Nanobody replacements against a Methylocaldum acyl-CoA synthetase

This site asks a binder to deal with charged and nonpolar chemistry side by side. On the target, an acyl-CoA synthetase/AMP-acid ligase from Methylocaldum (possibly a single domain of it), strands bearing lysine and arginine lie next to a hydrophobic stretch of helix. All structures and outcomes here are computed from models of the interface, and none is measured.

Target sequence: MEAHFTVSPEHPALPGHFPGNPVVPGVVILDEIVRLWLEAHPDVRLAGIPAAKFLSVLRPGETCRLRFDATGENSVKFECFSGDRRIAQGRLLFNLIAS

Starting nanobody: QVQLVESGGGLVQAGGSLRLSCAASGNNFILADAGWYRQTPGSQRELVATIDAADFDDAGNTNYVDSVKGRFTISGDNAKNTVYLQMSSLKPEDTAVYYCNLKVWDLRTNREPDYWGQGTQVTVSS

Folding the sequences together gives this model.
Amino acid sequence: MEAHFTVSPEHPALPGHFPGNPVVPGVVILDEIVRLWLEAHPDVRLAGIPAAKFLSVLRPGETCRLRFDATGENSVKFECFSGDRRIAQGRLLFNLIAS
Amino acid sequence: QVQLVESGGGLVQAGGSLRLSCAASGNNFILADAGWYRQTPGSQRELVATIDAADFDDAGNTNYVDSVKGRFTISGDNAKNTVYLQMSSLKPEDTAVYYCNLKVWDLRTNREPDYWGQGTQVTVSS
């Protein structure tokens, strides 16, 4: 499964991170990843993020290309790229929504 | 705060096996990397093995020091926040204190501090 996102230069997290050198915070990147996964899988909810690693800086306006690999019943690996740069990788855990 | 509890060390004869475990507990952390290091008295702590936390179940991104390749296997369990080192074909030169290391990403500070266990003694007799 592939998806993408771009963080607006006007995102409210940017002015505090960092003045004069805006960088997308890792928590914002994770929020986008989780949102895109849950949009594609409305029958699940997030159970946890056991692993994440940020390998390169993502700047506002750059498109992050997101790849998911469902390697287990309740687990998915994710990788984010901007061009040839690997931005982030990790794993989400999720559960079915019972009702 | 992350706390690490190591177990599985002890005395074993050459050619034997041991399995080390390192369980992590705490709040508000996400694992980035995990590893095992060892140290003998008078020497610097030496890397033994590392693994990317996203690859605990499939051993994708692992690294080993040459002296243990083919004999030691690092692995982990994401649901238990636990890292393992399976040691086989042990030699007297593997005698050391073994430390687990977790590199953790802190959501609140956006930093990746290292956490270390207290160490577990492995002694291999000839």

Numbering runs sequentially along each chain and follows no antibody scheme. In the starting binder, CDR1 and CDR2 meet the target's strands, while Trp105 in CDR3 rests against target Gly26, Val27, Leu30 and Phe54. Each variant is made from the best design so far and compared with it, and every replacement is in the binder.

Replacing aspartate 52 with leucine in CDR2 makes predicted affinity fall sharply. The aspartate forms a salt bridge with target Lys53 and a hydrogen bond to target Gln89. Leucine can supply neither, which may be why the variant has no reliable placement on the target.

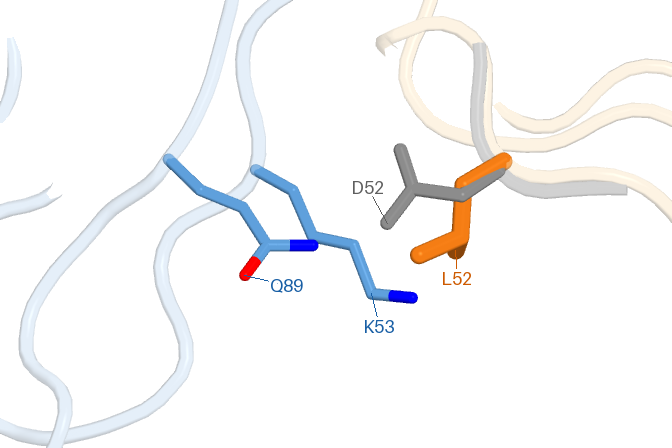
Aspartate 52 to leucine is overlaid on the earlier pose near target Lys53 and Gln89, with the old side chain gray, the new one orange and target residues blue. Here and below, any dashes link polar atoms that lie close in one sampled model; the text counts only contacts that most of the models share.

Aspartate 33 to threonine, in CDR1, is predicted to be very damaging. Binder Asp33 also lies against target Lys53 and pairs with its charge. Threonine is polar but neutral, and the binding mode becomes uncertain, suggesting that polarity alone is not enough here.

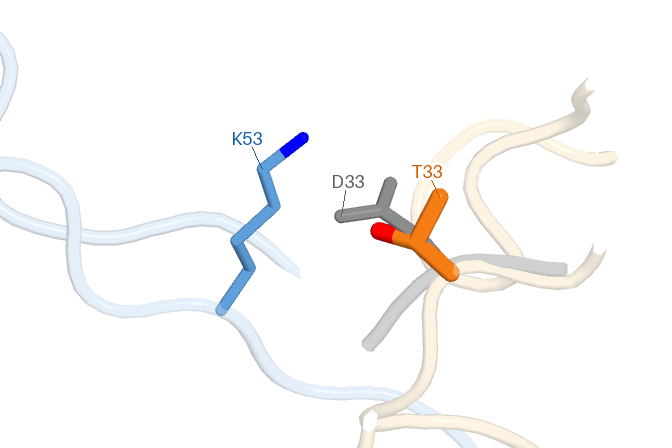
Aspartate 33 to threonine is set on the earlier pose beside target Lys53.

The variant carrying alanine 32 to phenylalanine is expected to be a much weaker binder. This CDR1 alanine sits against target Lys53, where an aromatic ring probably lacks room, although the new complex is too uncertain to show a clash.

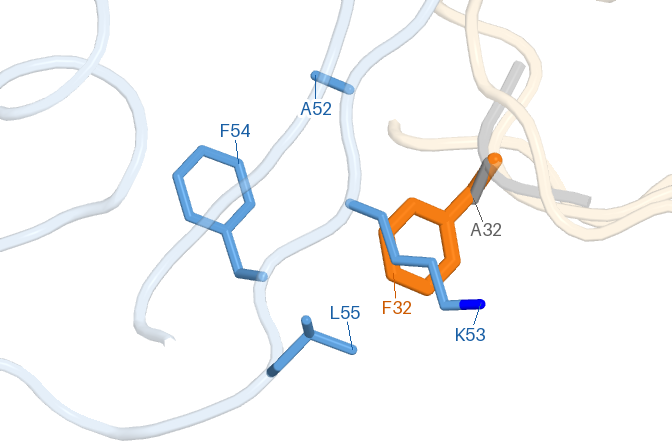
Alanine 32 to phenylalanine appears on the earlier pose with target Ala52, Lys53, Phe54 and Leu55.

With aspartate 33 to arginine, predicted affinity drops steeply. A positive side chain replaces the negative partner of target Lys53, and no dependable arrangement emerges. Taken with the threonine result, this points to a need for the carboxylate.

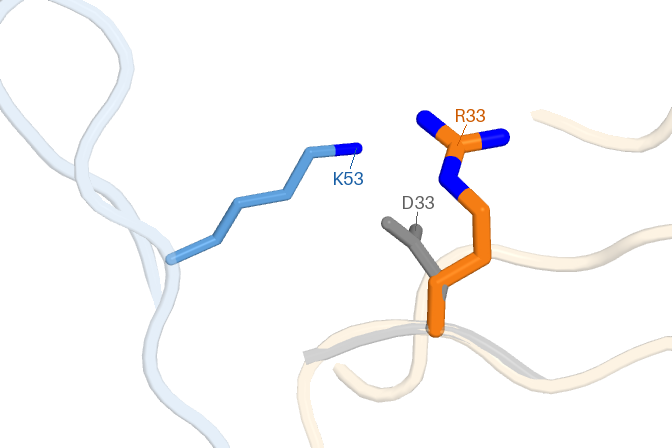
Aspartate 33 to arginine is superimposed on the earlier pose next to target Lys53.

Leucine 107 to phenylalanine, in CDR3, is predicted to be highly damaging. Leucine leans on Val27 in the target's helix, whereas the variant cannot be positioned with confidence. Both side chains are hydrophobic, so the ring's size or shape is the likelier problem.

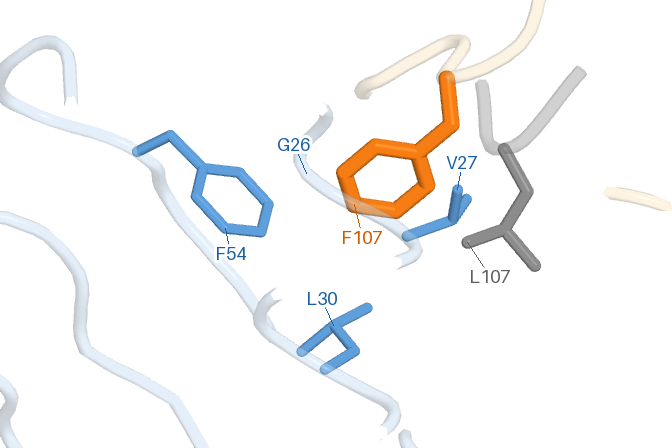
Leucine 107 to phenylalanine is drawn on the earlier pose with target Gly26, Val27, Leu30 and Phe54.

Alanine 54 to isoleucine, in CDR2, is expected to give a weaker binder. Alanine touches target Gly90 and makes a backbone hydrogen bond to target Arg91. Isoleucine keeps these and also reaches target Ala51, Lys53, Lys77 and Gln89. The added contacts do not explain the loss, though nonpolar bulk could be unwelcome beside the lysine salt bridges.

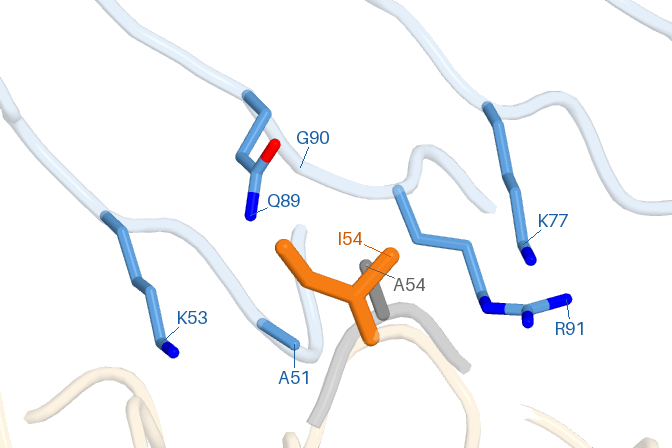
Alanine 54 to isoleucine is shown among target Ala51, Lys53, Lys77, Gln89, Gly90 and Arg91.

Changing aspartate 58 to tyrosine in CDR2 lowers predicted affinity greatly. The aspartate's salt bridge to target Lys77 is beyond a neutral ring, and the variant's position is unresolved. Lost charge and added bulk could both contribute.

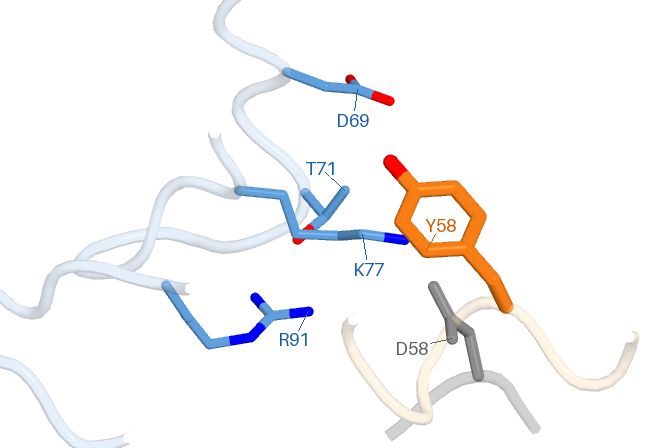
Aspartate 58 to tyrosine is overlaid on the earlier pose near target Asp69, Thr71, Lys77 and Arg91.

Leucine 107 to proline is predicted to be advantageous, and this variant becomes the best design so far. Proline only grazes target Val27, where leucine made fuller contact, and binder Asp58 loses its salt bridge to target Lys77. The contacts therefore do not account for the gain. One possibility is that compact, rigid proline steadies CDR3 in a space that suits phenylalanine poorly.

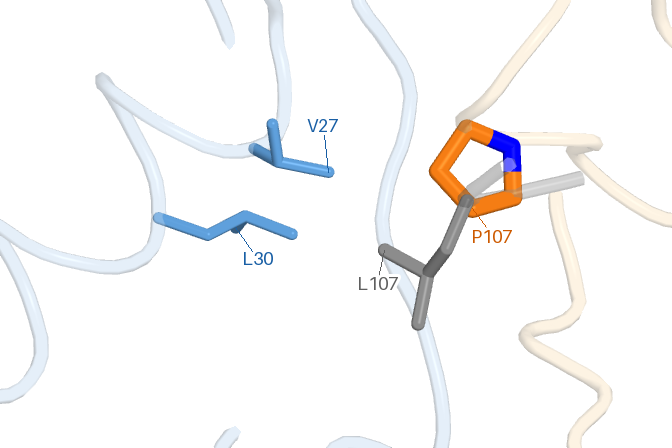
Leucine 107 to proline is shown beside target Val27 and Leu30.

On the Pro107 design, aspartate 55 to serine brings a large fall in predicted affinity. This CDR2 aspartate pairs with target Lys77. Serine is shorter and uncharged, and the loss of that pairing plausibly explains why the model finds no convincing fit.

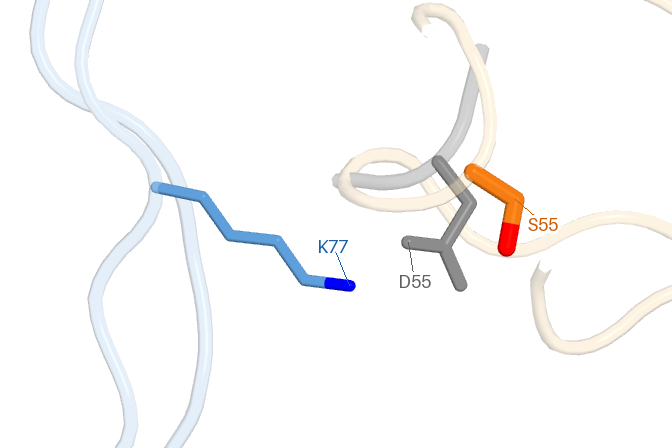
Aspartate 55 to serine is placed on the earlier pose beside target Lys77.

Leucine 31 to isoleucine, in CDR1, is expected to make a far weaker binder. The leucine's backbone hydrogen bonds to the backbone of target Pro50 and Ala52, while the variant has no trustworthy binding mode. Isoleucine branches closer to the main chain and may disturb that pairing despite its identical composition.

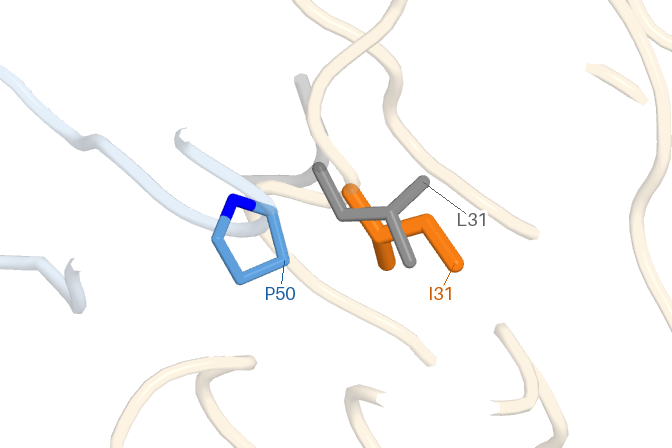
Leucine 31 to isoleucine is set on the earlier pose near target Pro50.

Together, alanine 32 to leucine and aspartate 55 to tryptophan are predicted to be severely damaging. The first adds bulk against target Lys53, and the second removes the charge facing target Lys77. The complex is poorly defined, and either replacement could be responsible.

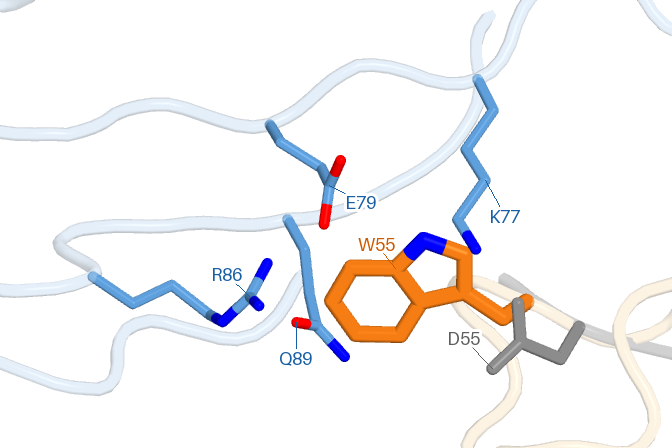
Aspartate 55 to tryptophan appears on the earlier pose with target Lys77, Glu79, Arg86 and Gln89.

Aspartate 52 to arginine sends predicted affinity far down. The acid that engaged target Lys53 and Gln89 gives way to a long cation, which probably repels the lysine. No reliable contacts can be assigned to it.

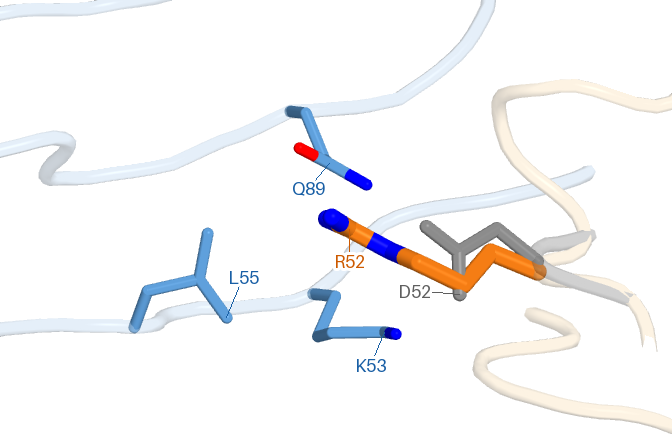
Aspartate 52 to arginine is superimposed on the earlier pose with target Lys53, Leu55 and Gln89.

Aspartate 58 to leucine is expected to yield a much weaker binder. In the best design so far, Asp58 only brushes target Thr71 and Arg91, so its direct contacts do not explain why the variant's placement becomes uncertain. As with tyrosine, the cost may lie in losing negative charge near a basic surface or in altering the loop's shape.

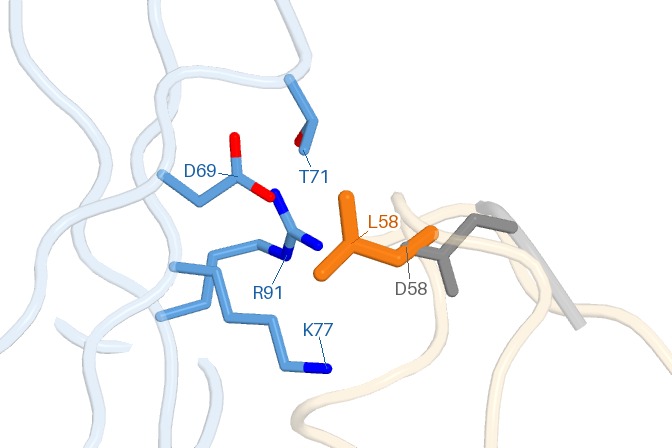
Aspartate 58 to leucine is drawn on the earlier pose near target Asp69, Thr71, Lys77 and Arg91.

Combining aspartate 58 to tryptophan with asparagine 110 to tyrosine is predicted to be very damaging. Both original residues make only faint contact, Asp58 with target Thr71 and Arg91, and Asn110 of CDR3 with target Phe54. The variant cannot be placed reliably. Other replacements at position 58 suggest that tryptophan could suffice for the loss, leaving the tyrosine's effect unknown.

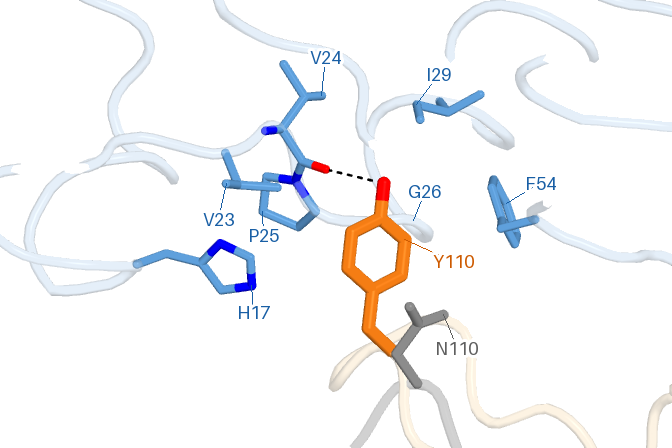
Asparagine 110 to tyrosine is shown with target residues including His17, Pro25, Gly26 and Phe54.

With aspartate 52 to tyrosine, predicted affinity falls a long way. Tyrosine can hydrogen bond, but it cannot replace the salt bridge to target Lys53, and the binding geometry is left in doubt. Aliphatic, basic and aromatic replacements all fare badly here, which argues for a small acid.

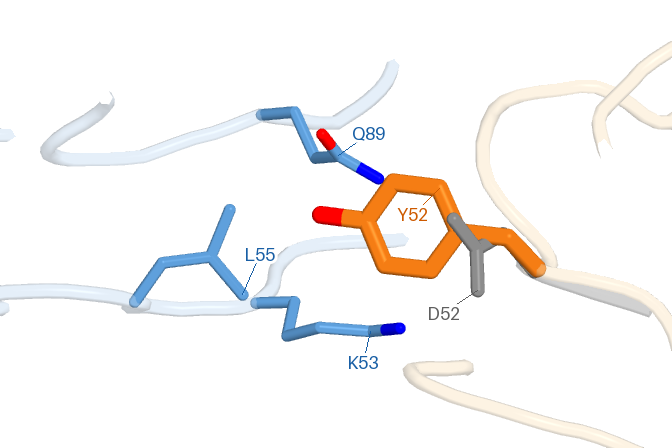
Aspartate 52 to tyrosine is overlaid on the earlier pose with target Lys53, Leu55 and Gln89.

A variant with leucine 31 to tryptophan and alanine 54 to glutamate is expected to be a far weaker binder. Both positions keep their backbone hydrogen bonds, Glu54 adds a hydrogen bond to target Gln89, and binder Asp58 regains its salt bridge to target Lys77. However, Asn78 in the binder's framework loses its hydrogen bond and packing with target Arg91. The larger side chains may shift the fit, but their effects cannot be separated.

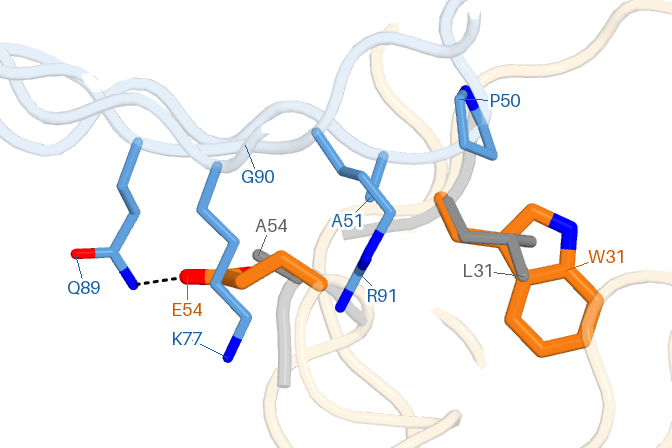
Leucine 31 to tryptophan and alanine 54 to glutamate appear with target Pro50, Ala51, Lys77, Gln89, Gly90 and Arg91.

Asparagine 110 to aspartate raises predicted affinity and is carried forward alongside Pro107. Where asparagine scarcely reached target Phe54, aspartate hydrogen bonds to target His17 and the backbone of target Gly26. A carboxylate is a stronger acceptor than an amide of similar size, which probably suits these donors near the start of the helix.

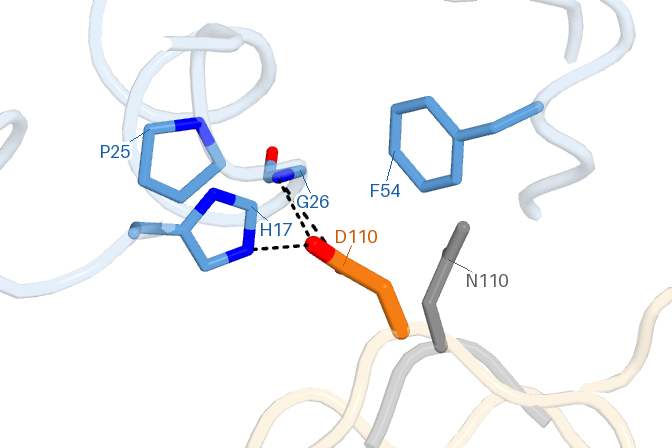
Asparagine 110 to aspartate is shown with target His17, Pro25, Gly26 and Phe54.

Leucine 31 to methionine with alanine 54 to isoleucine is predicted to be tolerated, with essentially no change, and the pair is not kept. Met31 preserves the backbone pairing with target Pro50 and Ala52. Ile54 retains alanine's contacts and adds target Gln89, this time without pressing on the lysines. Since isoleucine alone was unfavorable earlier, either the flexible methionine or the changed CDR3 may offset its cost.

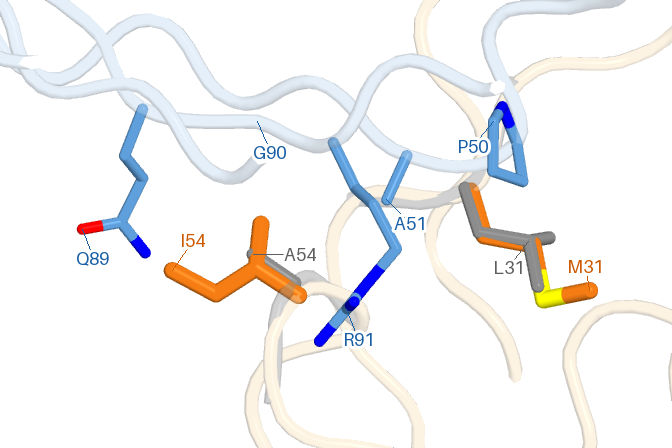
Leucine 31 to methionine and alanine 54 to isoleucine appear with target Pro50, Ala51, Gln89, Gly90 and Arg91.

Phenylalanine 29 to leucine with proline 113 to tyrosine is expected to give a stronger binder, and both are kept. Position 29 in CDR1 only skims target Ile49 and Pro50 before and after, and position 113 in CDR3 has no consistent target contact in either form. Elsewhere, binder Asp110 settles against target Pro25, while binder Ile30 loses its packing with target Ile49. The benefit may come indirectly through loop shape, and neither replacement can be credited alone.

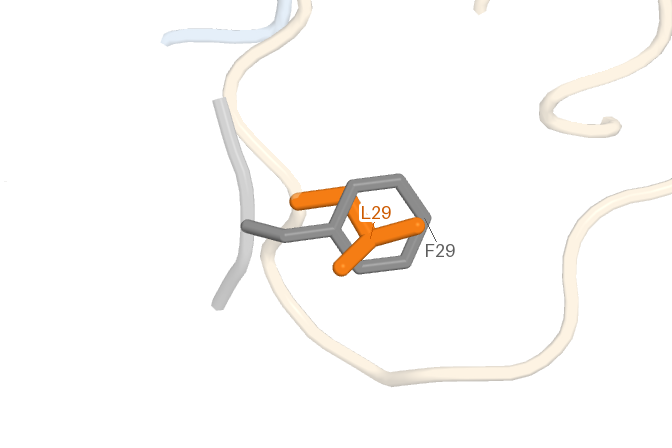
Phenylalanine 29 to leucine is shown with no target residue near enough to draw.

The best design overall thus carries Leu29, Pro107, Asp110 and Tyr113. It is expected to be a much stronger binder than the start, and its interface is confidently modelled, with binder Asp58 again paired with target Lys77.

Final nanobody: QVQLVESGGGLVQAGGSLRLSCAASGNNLILADAGWYRQTPGSQRELVATIDAADFDDAGNTNYVDSVKGRFTISGDNAKNTVYLQMSSLKPEDTAVYYCNLKVWDPRTDREYDYWGQGTQVTVSS

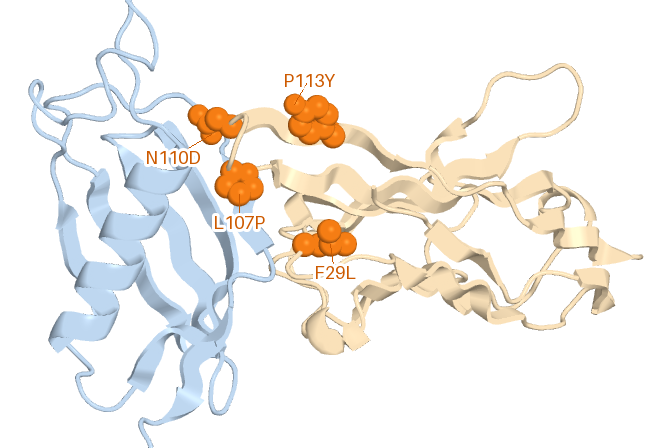
The final complex shows the target in pale blue and the binder in pale orange, with side chains that differ from the start as orange spheres.

The predictions favor a binder that meets the target's lysines with acids: Asp33 and Asp52 for target Lys53, and Asp55 and Asp58 for target Lys77. They also favor an aspartate at binder position 110, facing target His17 and Gly26. Along the strands, the preferred binder keeps small alanines at 32 and 54, and leucine, or possibly methionine, at 31 for backbone pairing with target Pro50 and Ala52. At the helix, binder Trp105 covers the hydrophobic patch, though no variant tests it, and proline is preferred at 107. The changes to avoid, on these predictions, are removing any of the lysine-facing aspartates, placing a bulky aromatic ring at 32 or 107, and putting isoleucine at 31.